# Reading a nanobody interface on a four-helix bundle

The target is a four-helix bundle copper-binding protein from Bacteroidota, possibly one domain of a longer chain.

Target sequence: MNQTHQHDNSQNKDLLSILAQCADECDTCFDACLDNERTDALTKAIRLCRDCAKICRVTASFVASNSEVAKQVVSLCADICKKCAEVCSQDTDIEKETMHCAKICRDCEEACRSYK

The site lies across two helices, where target Ile18, Gln21, His100 and Ile104 sit among charged residues such as Asp14, Asp24, Lys96, Lys103 and Glu110. The binder is a nanobody with three variable loops, CDR1 to CDR3.

Starting binder: EVQLQASGGGFVQPGGSLRLSCAASGYEVDMDANGWFRQAPGKEREFVSAISGGRIGRTYYADSVKGRFTISRDNSKNTVYLQMNSLRAEDTATYYCAPARYLAGTRNEEEYLYWGQGTQVTVSS

Predicted complex (target, then binder):
């Protein structure tokens, strides 16, 4: 009888897609915050978007390679996405970019927390 | 209340084209991924195409439709489209659109919610 409890390639593809889009949306939000008239007031969002984009891309690499430490990296990614989503939810001056960023970061946290 | 209205189906000869529309209400099409699925008589519903939310909508296609179908989104009309070219008999099905749970697109049907009524596409001589 064949064992079927290997990692589901379909679930990994979904996580990889979420990580990729989260990184891109965070870079978009990062850039939008720098263009804002009150960019000095958005320093925390700028730094968290930068960090979130980096960790999402690194995490995708560990997940795609089926690394023995992927679960640990995914857990850190979830924590960073949570913080980024919270800060992006508080910004009122860049409504669309921060709304997209907050949404994808919450999606990414949820998906990372569900990683087997 | 989230509602999706799929339309644009019809009867077409092989090689022909159709454009399906999915008008959404109760949510903004750029805040979630949106997908098209199809179901032929006697078959399971299958993934056709998806477009991610966000500023740049990433697109996803089933292998059987790549190069022939194009998904797009018009945020100002809150509508998702599926342009179907080079239609074949095997494309005959009821086509459904639905929003996903996530902003990122997915082929996984389980992540799609709020299924509306489908629109029939029939490709025959």

Numbering is sequential along each chain and follows no antibody scheme. All structures and binding effects here are computed, and only experiments could confirm them. Each step edits the current lead, the best design so far, and is compared with it. Residues belong to the binder unless marked as the target's.

## Step 1: threonine in place of Arg58, isoleucine in place of Ala100, tyrosine in place of Leu103

Arg58 in CDR2 rests against target Ala20 and forms a salt bridge with target Asp24. In CDR3, Ala100 has no stable contact, while Leu103 nestles among target Gln21, His100, Lys103 and Ile104, its backbone hydrogen-bonded to target Asp107.

The result is a large predicted loss, and the edits are dropped. The binder cannot be placed reliably. Removing a salt bridge or crowding the leucine's niche could each contribute.

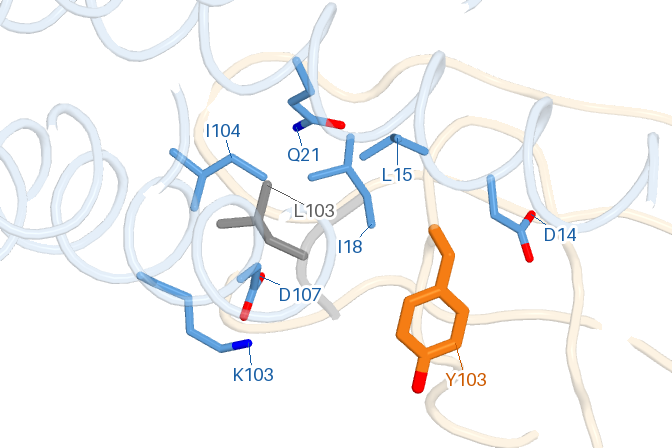
Tyrosine in place of Leu103, overlaid on the lead's pose near target Gln21 and Ile104, with the old side chain gray, the new one orange and target residues blue. Dashes in these pictures mark polar contacts in a single prediction; the discussion ignores those that don't recur across predictions.

## Step 2: glutamate in place of Asp30, asparagine in place of Gly53 and Gly105

Asp30 in CDR1 pairs with target Lys96 and hydrogen-bonds to target His100. Gly53 in CDR2 and Gly105 in CDR3 make backbone hydrogen bonds to target Gln21 and Ser17, respectively.

Predicted affinity falls sharply, so the lead stands. No dependable binding arrangement emerges. The longer acid or a side chain at Gly53 might disturb a close fit, but no edit is isolated.

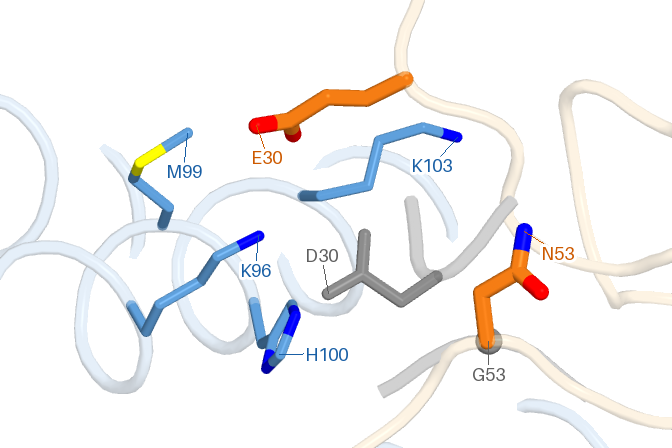
Glutamate in place of Asp30 and asparagine in place of Gly53, overlaid on the lead's pose near target Lys96 and His100.

## Step 3: tyrosine in place of Met31, lysine in place of Leu103

Met31 in CDR1 lies against target Met99 and His100, and Leu103 sits between the helices.

This pair is predicted to be very damaging and is discarded. The binder's position becomes uncertain. Plausibly, lysine's charge suits a partly nonpolar niche beside target Lys103 poorly, though tyrosine's bulk may also matter.

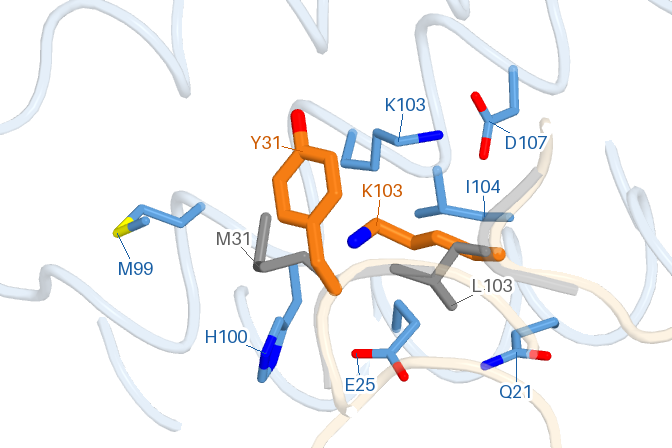
Tyrosine in place of Met31 and lysine in place of Leu103, overlaid on the lead's pose near target Met99, His100 and Lys103.

## Step 4: aspartate in place of Ser52, serine in place of Gly54

In CDR2, Ser52 hydrogen-bonds to target Gln21, while Gly54 only grazes target Gln21, Glu25 and His100.

Predicted affinity is much lower, and neither edit is kept. No trustworthy complex results. Aspartate may be repelled by the target's nearby acids, or the loop may need glycine's flexibility.

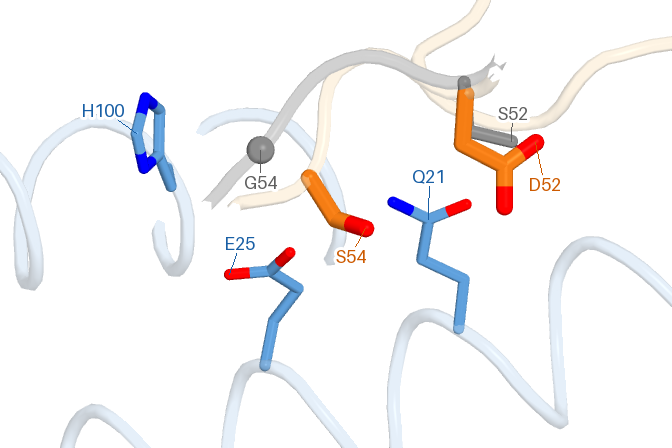
Aspartate in place of Ser52 and serine in place of Gly54, overlaid on the lead's pose near target Gln21 and Glu25.

## Step 5: threonine in place of Asp30, leucine in place of Ser52

Asp30 engages target Lys96 and His100, and Ser52 engages target Gln21.

A large predicted loss leaves the lead unchanged. The docking is unreliable, perhaps because threonine cannot form a salt bridge and leucine's side chain cannot hydrogen-bond.

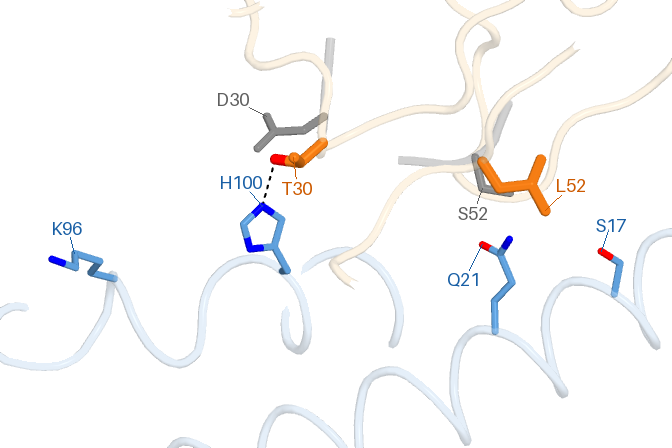
Threonine in place of Asp30 and leucine in place of Ser52, with target Gln21, Lys96 and His100.

## Step 6: phenylalanine in place of Ile56, histidine in place of Arg101

Ile56 in CDR2 brushes target Gln21 and Glu25. Arg101 in CDR3 makes a backbone hydrogen bond to target Lys103.

Predicted affinity falls steeply, and the pair is set aside. Phe56 lies against target Asp24 and Glu25 and adds backbone bonds, but His101 hardly reaches target Lys103. Leu103 and Ala104 also lose target Gln21, suggesting that a loosened CDR3 outweighs the added contacts.

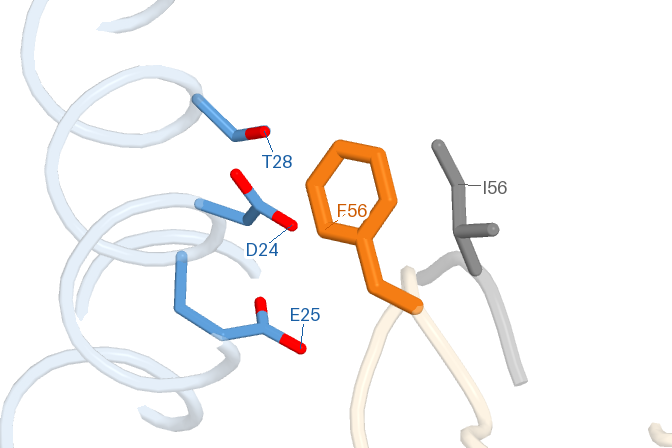
Phenylalanine in place of Ile56, with target Asp24, Glu25 and Thr28.

## Step 7: serine in place of Ile56, tryptophan in place of Tyr102, leucine in place of Thr106

Ile56 makes only glancing contact. In CDR3, Tyr102 lies against target Ile18, Asp107 and Glu110, and Thr106 hydrogen-bonds to target Asp14.

Predicted affinity is lower, so the lead stays. Ser56 has no lasting contact, Trp102 retains only target Glu110, and Leu106 lacks a hydroxyl for target Asp14. Leu103 also loses target Gln21 and His100, so the bulkier loop may seat less well.

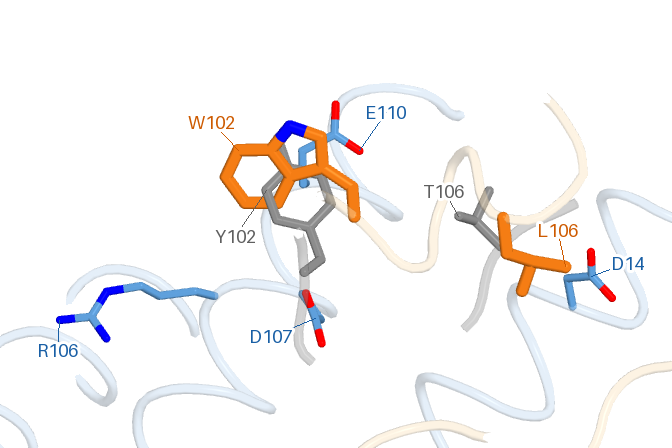
Tryptophan in place of Tyr102 and leucine in place of Thr106, with the old binder overlaid on the new pose near target Asp14 and Glu110.

## Step 8: asparagine in place of Leu103

Leu103 spans the helices, touching target Gln21, His100, Lys103 and Ile104.

This edit alone brings a large predicted loss and is rejected. The model finds no convincing placement. Asparagine is close to leucine in size but polar, which suggests that this niche needs a hydrophobic side chain.

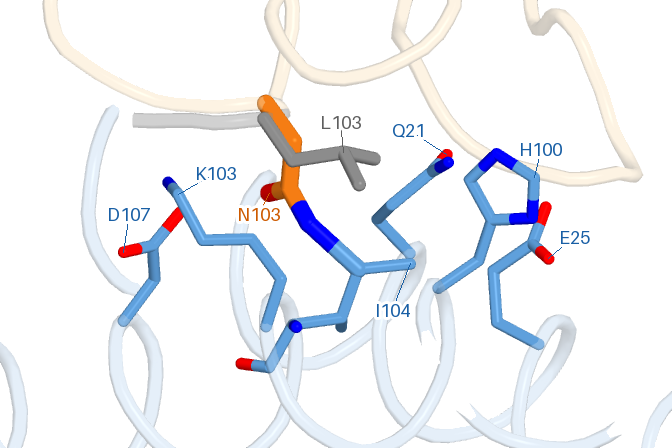
Asparagine in place of Leu103, with target Gln21, His100 and Ile104.

## Step 9: tyrosine in place of Arg55

Arg55 in CDR2 leans on target Thr28 and makes a backbone hydrogen bond to target Glu25.

Predicted affinity rises, and this variant becomes the current lead. Tyr55 keeps both contacts and adds a backbone hydrogen bond with target His100, although Gly105 loses its bond to target Ser17. Reaching the second helix may explain the benefit.

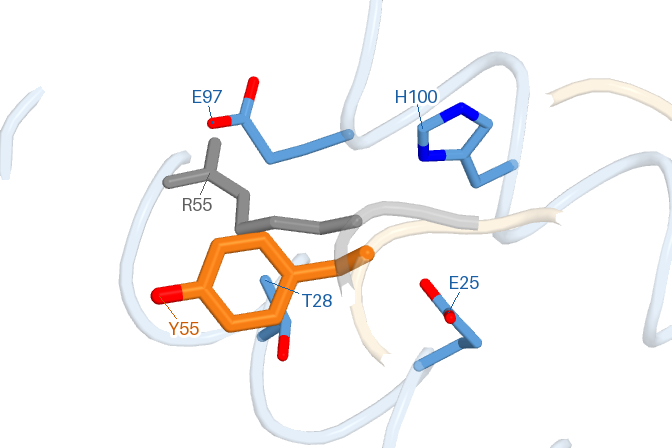
Tyrosine in place of Arg55, with target Glu25, Thr28 and His100.

## Step 10: leucine in place of Arg101, asparagine in place of Tyr102

In the current lead, Arg101 bonds to target Lys103 and forms a salt bridge with target Glu110. Tyr102 covers target Ile18 and Asp107.

Together the edits are predicted to be highly damaging, and they are dropped. Leu101 has no steady partner, and Asn102 keeps only target Asp107. Losing both the charge pair and the ring's cover is a likely cause.

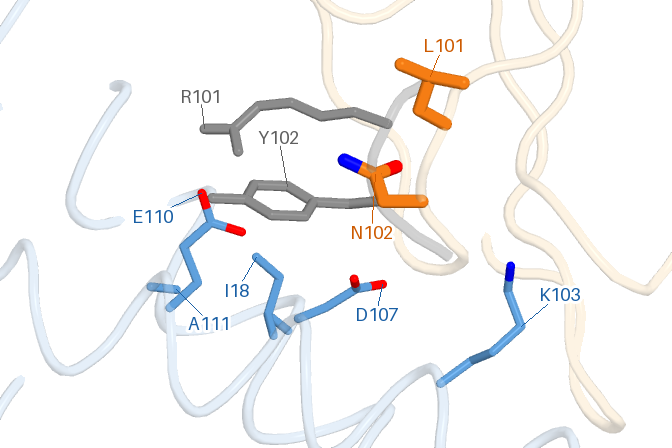
Leucine in place of Arg101 and asparagine in place of Tyr102, with target Ile18, Asp107 and Glu110.

## Step 11: tyrosine in place of Asp32, lysine in place of Arg101, arginine in place of Glu111

Asp32 in CDR1 forms a salt bridge with target Lys103. Arg101 engages target Lys103 and Glu110, while Glu111 in CDR3 has no regular partner.

The set gives a predicted gain, and all three edits enter the lead. Tyr32 lies against target Lys103, Lys101 preserves arginine's contacts, and Arg111 pairs with target Asp14. Tyr102 also gains a hydrogen bond to target Glu110, and Gly105 regains target Ser17. Better charge matching may help, but the credit cannot be divided.

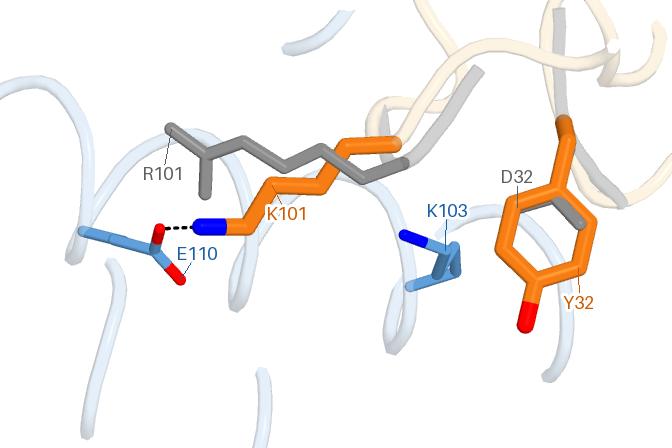
Tyrosine in place of Asp32 and lysine in place of Arg101, with target Lys103 and Glu110.

## Step 12: arginine in place of Thr106

Thr106 hydrogen-bonds to target Asp14.

Predicted affinity is far lower, and threonine stays. Arg106 reaches target Ile18 and forms a salt bridge with target Glu110, but gives up target Asp14. Asp30, framework Tyr60 and Lys101 also lose hydrogen bonds. The long side chain seems to shift the interface at a cost its salt bridge cannot repay.

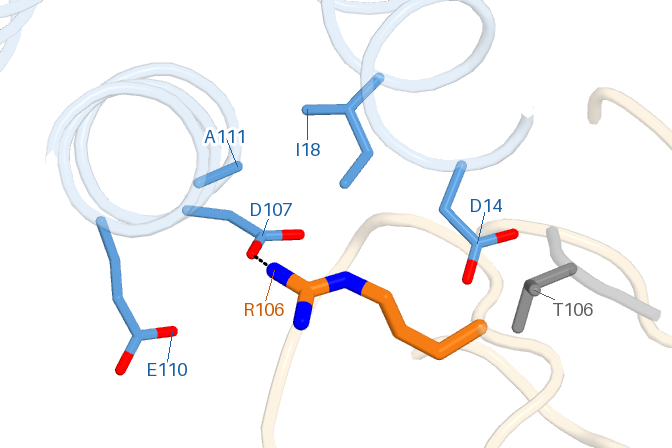
Arginine in place of Thr106, with target Asp14, Ile18 and Glu110.

## Step 13: leucine in place of Tyr32, phenylalanine in place of Leu103, glutamate in place of Arg111

Tyr32 rests on target Lys103, Leu103 fills its niche, and Arg111 pairs with target Asp14.

Predicted affinity falls, and the lead is retained. Phe103 keeps leucine's contacts and adds target Glu25, consistent with a hydrophobic niche. However, Leu32 and Glu111 have no stable partners, and Tyr55 shifts away from target Glu25 and Thr28. Any of these changes could account for the loss.

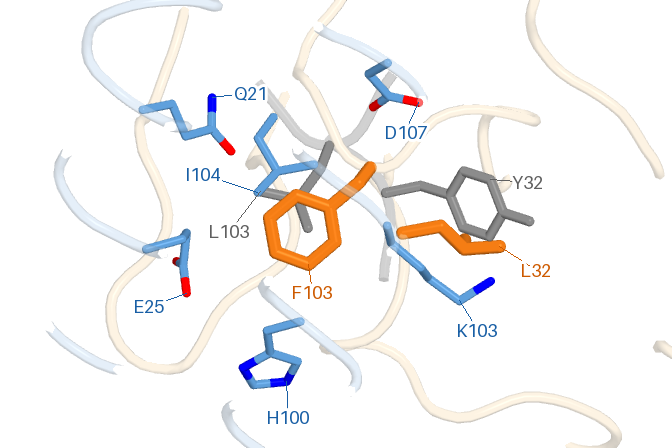
Leucine in place of Tyr32 and phenylalanine in place of Leu103, with target Gln21, His100 and Lys103.

## Step 14: tryptophan in place of Tyr32

The ring of Tyr32 lies against target Lys103.

A large predicted loss follows, so tyrosine remains. Trp32 only skims that lysine, Met31 loses contact with it, and Lys101 loses its salt bridge to target Glu110. The larger ring probably fits poorly and displaces its neighbors.

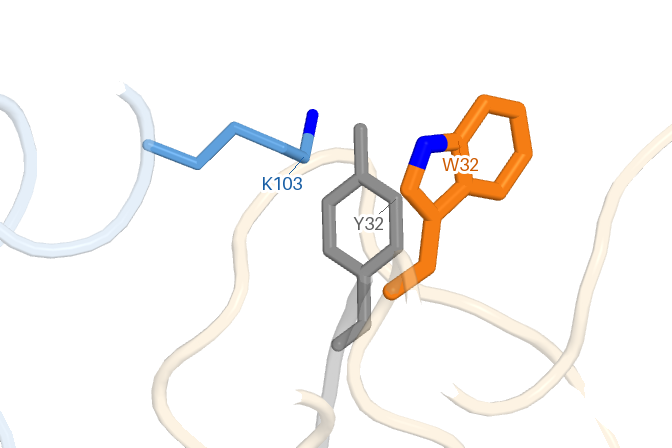
Tryptophan in place of Tyr32, with target Lys103.

## Step 15: arginine in place of Glu28, asparagine in place of Tyr55, methionine in place of Lys101

Glu28 in CDR1 pairs with target Lys96. Tyr55 touches target Glu25, Thr28 and His100, and Lys101 engages target Lys103 and Glu110.

Predicted affinity drops heavily, and none of the edits is kept. The binding geometry is unresolved. Reversing one paired charge and removing another may be responsible, as may the shorter side chain at 55.

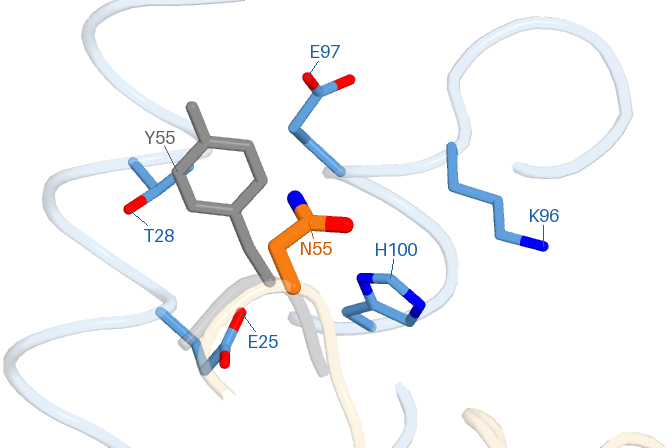
Asparagine in place of Tyr55, overlaid on the lead's pose near target Glu25, Thr28 and His100.

## Step 16: methionine in place of Tyr55, isoleucine in place of Gly105

Tyr55 contacts target Glu25, Thr28 and His100, while Gly105 makes a backbone hydrogen bond to target Ser17.

The pair is predicted to be advantageous and joins the lead. Met55 settles against target His100, and Ile105 keeps the backbone bond. Tyr102 trades target Glu110 for target Asp14, Tyr60 loses its bond to target Ser17, and Arg107 approaches the like-charged target Lys13. These mixed changes do not clearly explain the gain.

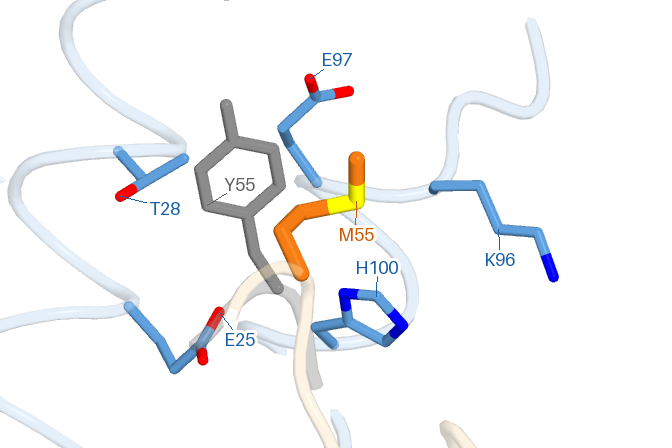
Methionine in place of Tyr55, with target Glu25, Thr28 and His100.

## The resulting design

The best design comes from step 16 and carries Tyr32, Met55, Lys101, Ile105 and Arg111. Its predicted affinity is much higher than the starting binder's, and its interface is modelled with confidence.

Final binder: EVQLQASGGGFVQPGGSLRLSCAASGYEVDMYANGWFRQAPGKEREFVSAISGGMIGRTYYADSVKGRFTISRDNSKNTVYLQMNSLRAEDTATYYCAPAKYLAITRNEERYLYWGQGTQVTVSS

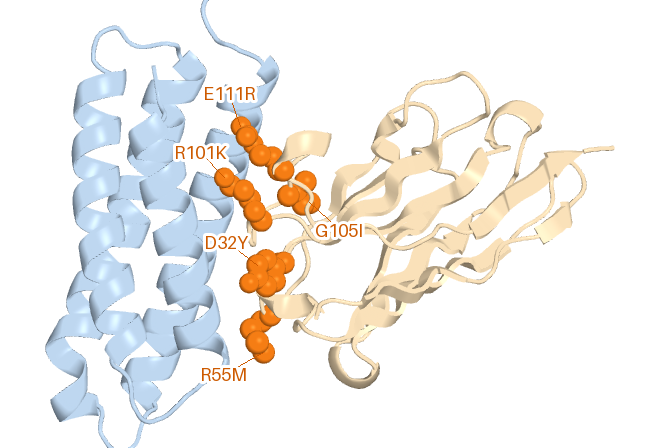
The whole final complex, with the target pale blue, the binder pale orange and side chains that differ from the start as orange spheres.

## What this target wants from a binder

The predictions favor a hydrophobic side chain at binder position 103, with leucine the best supported, seated among target Gln21, His100, Lys103 and Ile104. Beside it, they favor Tyr102 over target Ile18 and the short, polar Thr106 at target Asp14. Tyrosine suits position 32, against target Lys103, while tyrosine or methionine at 55 reaches target His100.

Around this center, the favored designs match charges: Asp30 with target Lys96, Arg58 with target Asp24, Lys101 with target Glu110, and Arg111 with target Asp14. They also keep the small Ser52 and Gly53 at target Gln21. Evidence for these positions comes from combined edits, so it is less certain.

The clearest choices to avoid are asparagine at 103, arginine at 106 and tryptophan at 32, each a large predicted loss on its own. More broadly, the predictions favor added contacts that leave the existing fit largely intact.